Fitting a nanobody to a RelE/ParE family toxin

How does a binder grip a surface where exposed backbone lies among both basic and acidic side chains? It has to place hydrogen bonds accurately and match charge patch by patch. That is the problem posed by this site on a Bacteroidota RelE/ParE family toxin, part of a type II toxin-antitoxin system.

Target sequence: MIVSFGHKGLKSFFEKGDSKRLNSSHVEKIRNILARLSSAKDLRDMNYPGSNLHPLKKPPFRGFYSVNVSGNYRIVFRFENGDAYDVDYLDTH

Starting nanobody (VHH): QVQLVESGGALVQPGGSLRLSCAASGFTVDEYSMRWYRQAPGKEREWVAGMFADNGGTSYEDSVKGRFTISRDDARNTVYLQMNSLKPEDTAVYYCNVNTLRNYWGQGTQVTVSS

Predicted starting complex, target first:
């Protein structure tokens, strides 16, 4: 279950379907990522082809995991006991 | 169009205090996680402090914890960094950062801690 967000555009999209604060070319990919993350029982459920799931080691994201959206964009999150926290949408460039 | 404008950087003596401001436009400061970074000469930019959008929770780099406080004023659409007990190693250009549709940075404000 997704418990909290670091990005209001991502929160509005997940809760209300409002995509106006997301890159339009990413919307379908983000929808699929959030659906997967919301139903994930185990972190391994996020290790699907193309995700490039990996832990982040540097602050402010120490203890977070990253999956690819497209190009330099990532969805990052903390994950504990089937729940995702502080889910964020980052341009890494 | 997102814009971040830092201000408040100055020359201060060790042990002094300073408050930095980051005026934001193009979004409201409660919509996205807001962060302060700094870059000393010859070093990589490093994260200093952050505030989460959802609940306003705060986090700090270990070397500034207990000395620096991030806060925001939603009415002024501004984020602050209160810096107390300043040390020479705090000397850097301080940047405000937000990731909205893109990763945005302000132009920076210079803080110099020297006797």
């Amino acid at each position: 279950m997704i418990v909290s967000f670091g990005h209001k555009g991502l929160k509005s999209f997940f809760e209300k379907g409002d995509s106006k604060r997301l890159n339009s070319s990413h919307v379908e990919k983000i929808r699929n990522i959030l659906a997967r993350l919301s139903s994930a029982k185990d972190l391994r459920d996020m290790n699907y082809p193309g995700s490039n799931l990996h832990p982040l080691k540097k602050p402010p994201f120490r203890g977070f995991y990253s999956v690819n959206v497209s190009g330099n964009y990532r969805i990052v999150f903390r994950f504990e006991n089937g729940d995702a926290y502080d889910v964020d949408y980052l341009d890494t460039h | 169009q997102v814009q971040l404008v830092e201000s408040g950087g100055a020359l201060v003596q060790p042990g002094g205090s300073l408050r930095l401001s980051c005026a934001a436009s193009g979004f409201t400061v409660d919509e996205y996680s807001m962060r302060w970074y700094r870059q000393a000469p010859g070093k990589e930019r490093e994260w200093v402090a952050g505030m989460f959008a959802d609940n306003g929770g705060t986090s700090y780099e270990d070397s500034v914890k207990g000395r620096f406080t991030i806060s925001r004023d939603d009415a002024r659409n501004t984020v602050y960094l209160q810096m107390n007990s300043l040390k020479p190693e705090d000397t850097a250009v301080y940047y405000c950062n937000v990731n909205t549709l893109r990763n945005y940075w302000g132009q920076g404000t210079q803080v110099t801690v020297s006797s």

Residues are numbered sequentially along each chain, not by an antibody scheme. Every mutation is in the binder, and each candidate is made from, and compared with, the best design so far, the incumbent. All structures and binding outcomes here are computed, and none has been checked by experiment.

1. In CDR1, R35 rests against target F61 and forms a salt bridge with target D88, while in CDR3 the backbone of T100 hydrogen-bonds to target H7. What does R35→K/T100→R do? Predicted binding is weaker, and the starting design stays. The candidate cannot be placed reliably on the target. Lysine may reach D88 less well, or arginine may crowd H7, but the effects cannot be separated.

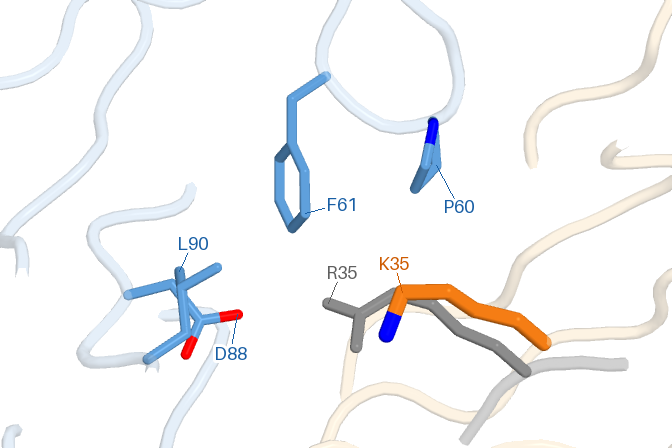
R35→K beside target F61, D88 and L90, with the old side chain gray, the new one orange and target residues blue. Throughout, dashed lines are the polar contacts of just the one model drawn; the text follows the consensus of the predictions, so the two can differ.

2. F52 in CDR2 touches target D86. L101 in CDR3 lies against target R21 and L22, its backbone bonded to target Y73. How does F52→R/L101→W fare? It is predicted to weaken binding and is dropped. Arginine near an aspartate looks attractive, but no dependable structure emerges to show whether they pair or whether the bulky indole fits.

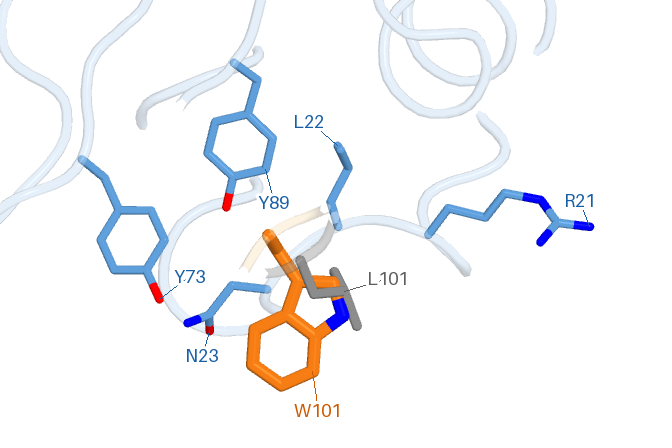
L101→W with target R21, L22, N23 and Y73.

3. N103 in CDR3 contacts target D91. What follows from N103→D, which keeps the shape and adds a charge? Predicted binding is weaker, so asparagine remains. The new geometry is uncertain, though repulsion between neighboring carboxylates is a likely cause.

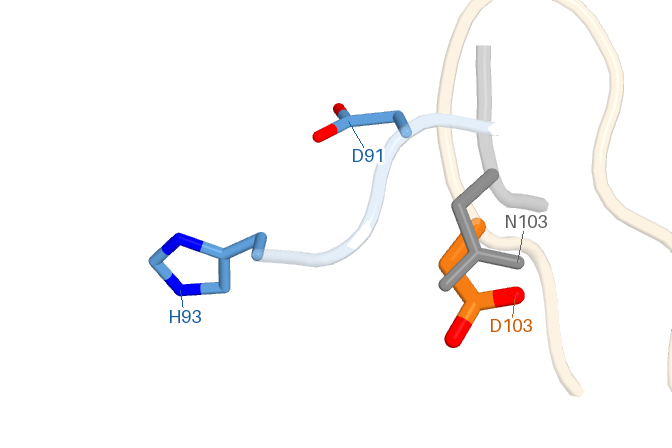
N103→D near target D91 and H93.

4. S33 in CDR1 hydrogen-bonds to the backbone of target G6 through both its own backbone and its hydroxyl. Does S33→G matter? Predicted binding is about the same, and the incumbent stands. Glycine only grazes G6, and binder D54 loses touch with target S4. The hydroxyl apparently contributes little overall.

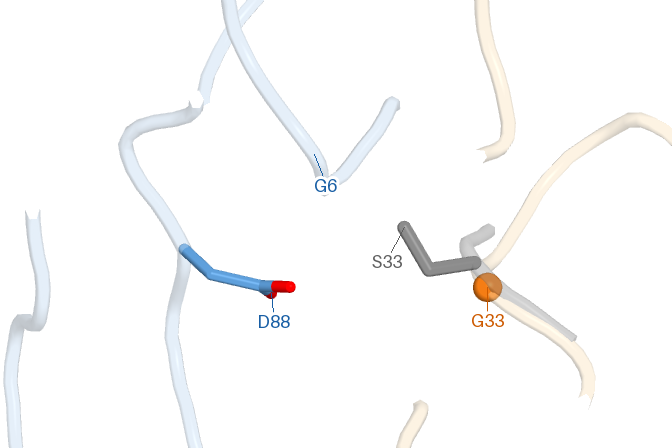
S33→G with target G6 and D88.

5. In CDR1, E31 lies against target K8, bonds with it backbone to backbone, and forms a salt bridge with target R21. Its neighbor Y32 leans on target H7. What comes of E31→Y/Y32→L? The pair is predicted to weaken binding and is set aside. With no trustworthy arrangement to inspect, the lost negative charge and the lost ring beside H7 are both plausible causes.

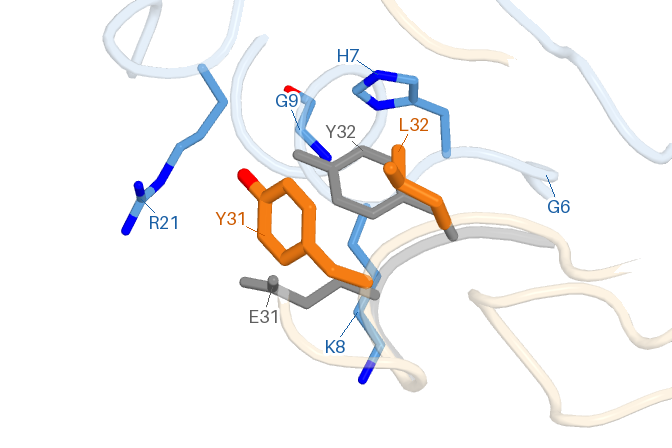
E31→Y/Y32→L around target H7, K8 and R21.

6. N99 in CDR3 touches target L90 and hydrogen-bonds to the backbone of target D91, while L101 covers target R21 and L22. How does N99→R/L101→S compare? Its predicted binding is weaker than the incumbent's, which stays. Its contacts are unresolved, but arginine may be too long to replace the amide's bond, and serine offers less packing surface.

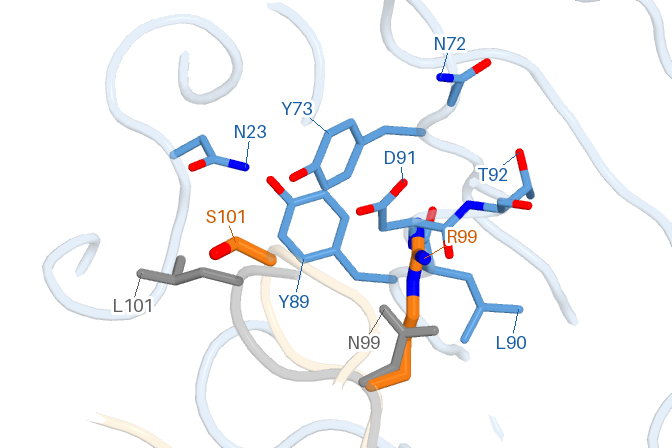
N99→R/L101→S, overlaid on the earlier design's pose, with target N23, Y73, L90 and D91.

7. A53 in CDR2 touches only target G6. What happens with the much longer side chain of A53→R? Predicted binding is stronger, and this candidate becomes the incumbent. R53 hydrogen-bonds to the backbone of target F5 and stretches along target G6, H7 and K8. That wider contact seems to outweigh the loss of a salt bridge between binder D54 and target K11.

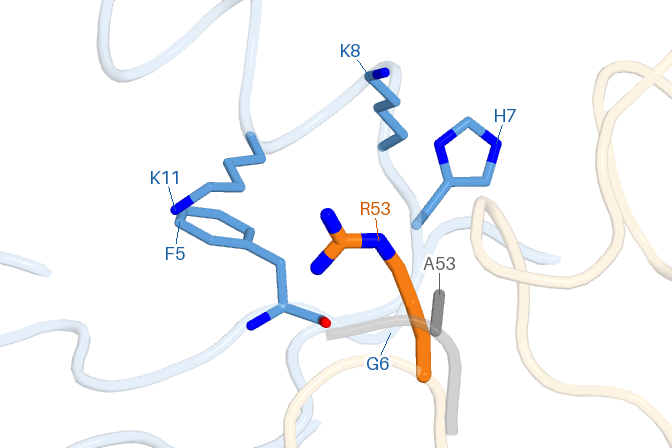
A53→R alongside target F5, G6, H7, K8 and K11.

8. E31 now forms salt bridges with target K8 and R21, and S33 keeps its backbone bond to target G6. Where does E31→W/S33→D lead? Predicted binding is much weaker, and neither mutation is kept. No binding mode is clear. Tryptophan cannot form those salt bridges, and aspartate may be repelled by nearby target D88, so either could be responsible.

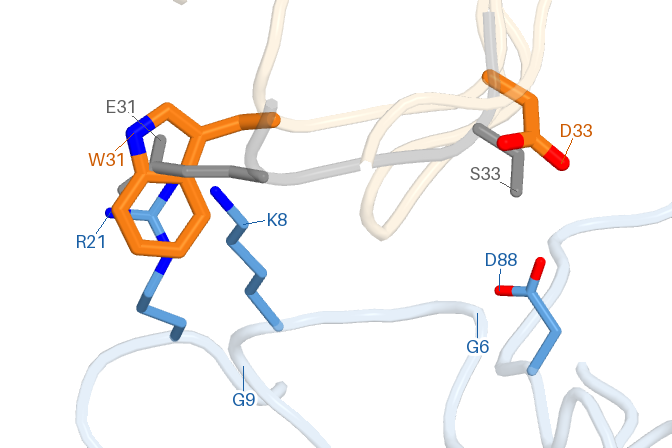
E31→W/S33→D with target G6, K8, R21 and D88.

9. L101 still sits against target R21 and L22, while N103 touches target D91 and bonds to the backbone of target H93. What is the effect of L101→I/N103→D? It is predicted to weaken binding greatly and is discarded. The complex is poorly defined. N103→D was already unfavorable alone, but on a different incumbent, so isoleucine's share is unknown.

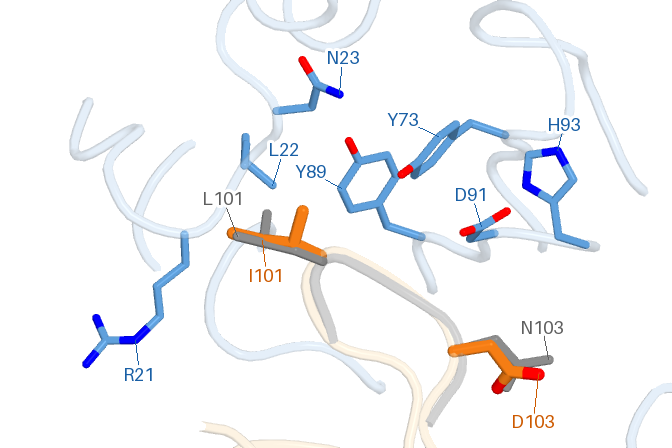
L101→I/N103→D with target R21, L22, D91 and H93.

10. T100 bonds to target H7 through its backbone. What if T100→V swaps its hydroxyl for a methyl? Predicted binding is far weaker, so threonine stays. No reliable placement results, and the known contact does not explain the loss. Perhaps the hydroxyl helps shape CDR3.

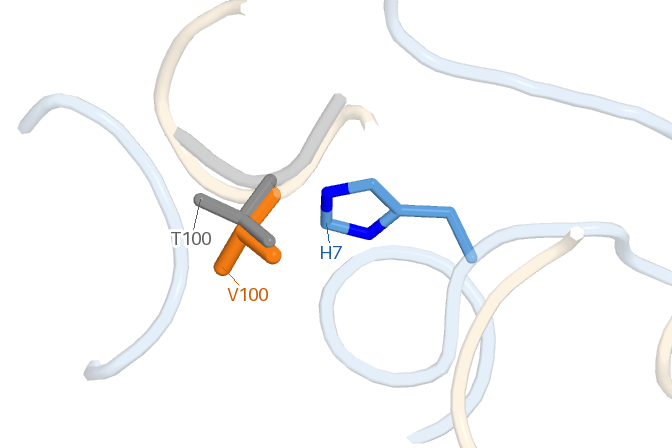
T100→V next to target H7.

11. D54 in CDR2 touches target S4 and F5 and bonds to the F5 backbone, while N103 meets target D91 and H93. How does D54→V/N103→G turn out? Much weaker predicted binding leaves the incumbent in place. The candidate's position on the target is uncertain. Both mutations remove side-chain hydrogen bonding, which may account for the result.

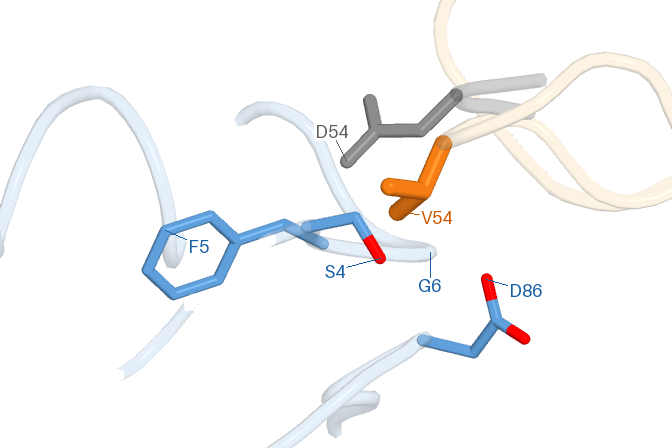
D54→V, overlaid on the earlier design's pose, with target S4, F5, G6 and D86.

12. T100→Q puts a longer polar side chain on the residue whose backbone bonds to target H7. What does that do? It is predicted to weaken binding sharply and is not adopted. There is no dependable structure to read, but polarity alone seems insufficient to replace threonine.

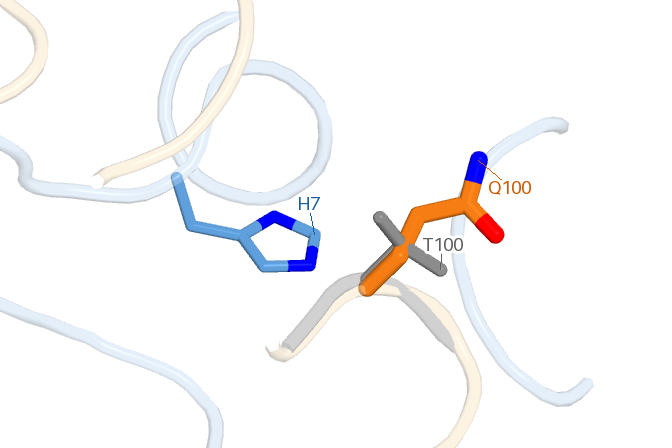
T100→Q next to target H7.

13. G57 in CDR2 has no lasting target contact, while L101 lies on target R21 and L22 and bonds through its backbone to target Y73. What results from G57→R/L101→R? The pair is predicted to strengthen binding, and both join R53 in the incumbent. R57 forms a salt bridge with target D86, although it also approaches positively charged target R78. R101 keeps leucine's contacts, bonds to the backbone of target K20, and meets target N23 through packing and a bond from its own backbone. Arginine's reach probably helps, but neither mutation can be credited alone.

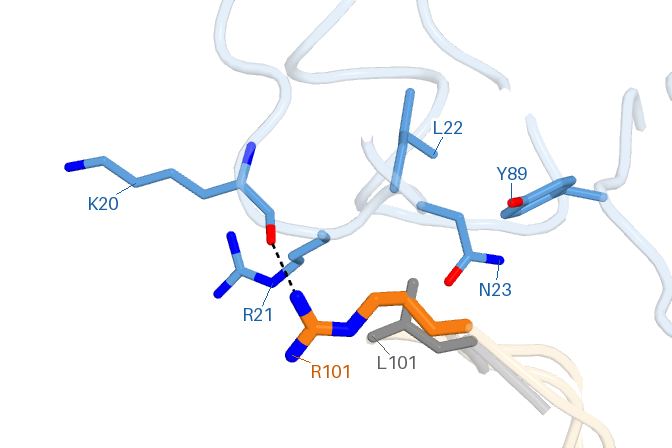
L101→R with target K20, R21, L22 and N23.

14. In this incumbent, T100 retains its backbone bond to target H7. How does the flexible, nonpolar side chain of T100→M do? Predicted binding is weaker, and threonine is retained. M100 makes the same bond, so the contacts offer no explanation. Taken with valine and glutamine, it suggests that the loop prefers a compact side chain bearing a hydroxyl.

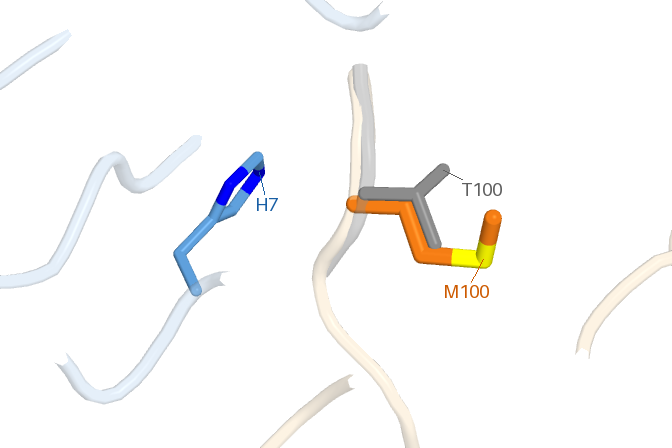
T100→M next to target H7.

15. R53 bonds to the backbone of target F5 and touches target G6 and H7. R101 bonds to the backbone of target K20 and lies along target R21 to N23. What does R53→L/R101→L change? It is predicted to weaken binding, so both arginines stay. L53 still lies along target F5 to K8, while L101 keeps only its contact with target L22 and its backbone bond to target Y73. Nonpolar packing apparently cannot make up for the lost hydrogen bonds, though the cost at each position is unknown.

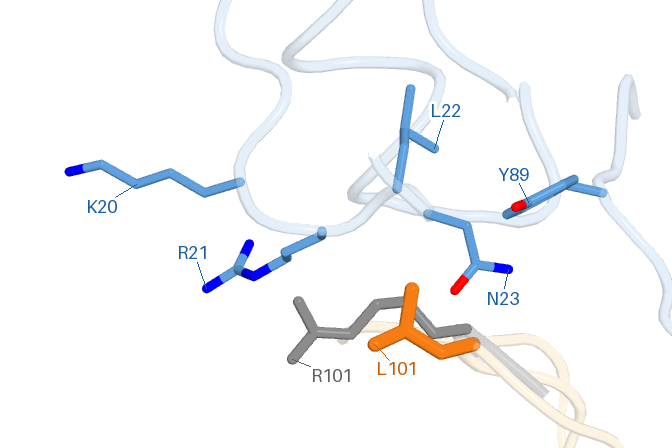
R101→L with target K20, R21, L22 and N23.

16. Y32 rests on target H7, and S33 pairs backbone to backbone with target G6. What about Y32→F/S33→N? Predicted binding is stronger, and both mutations are kept. F32 meets H7 without a hydroxyl. N33 preserves the backbone bond, packs against G6 and hydrogen-bonds to target D88, although binder E31 loses its salt bridge with target K8. An amide donating to a carboxylate is a plausible source of the gain, but the mutations are not tested separately.

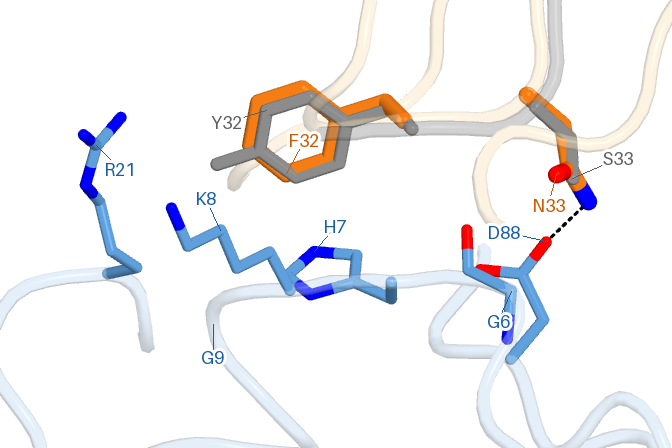
Y32→F/S33→N with target G6, H7, K8 and D88.

The best design overall carries Y32→F/S33→N/A53→R/G57→R/L101→R. Its predicted binding is far stronger than the starting design's, and its interface is modeled with confidence.

Final sequence: QVQLVESGGALVQPGGSLRLSCAASGFTVDEFNMRWYRQAPGKEREWVAGMFRDNGRTSYEDSVKGRFTISRDDARNTVYLQMNSLKPEDTAVYYCNVNTRRNYWGQGTQVTVSS

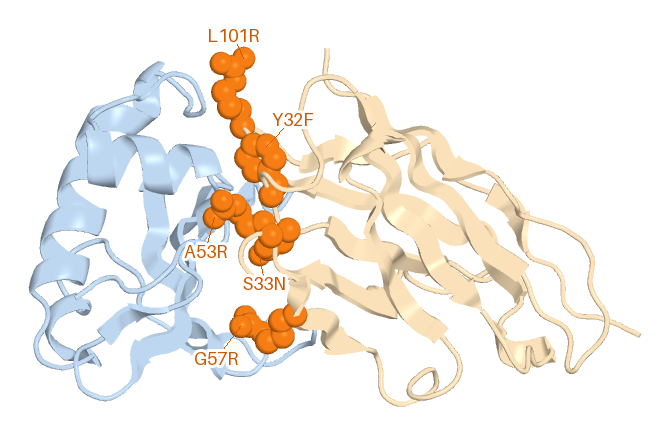
The whole final complex, with the target pale blue, the binder pale orange and side chains that differ from the start as orange spheres.

What does this target want from a binder? The predictions favor side chains that lie along its loops and hydrogen-bond to exposed backbone. Arginine at binder position 53, reaching target F5, is the clearest case, and arginine at 101 does the same at target K20. Charge is matched locally, with binder E31 facing target R21, binder R35 and N33 facing target D88, and binder R57 facing target D86. Aromatic rings at binder positions 32, 47 and 52 cover target H7, P59 and P60, and F64, respectively, while neutral amides at 99 and 103 bond to the target backbone at D91 and H93. Most of these assignments rest on modeled contacts and paired mutations.

The predictions argue most directly against aspartate at binder position 103 and against valine, glutamine or methionine in place of T100. With less certainty, they also discourage giving up the acid at 31 or trading the arginines at 53 and 101 for leucines.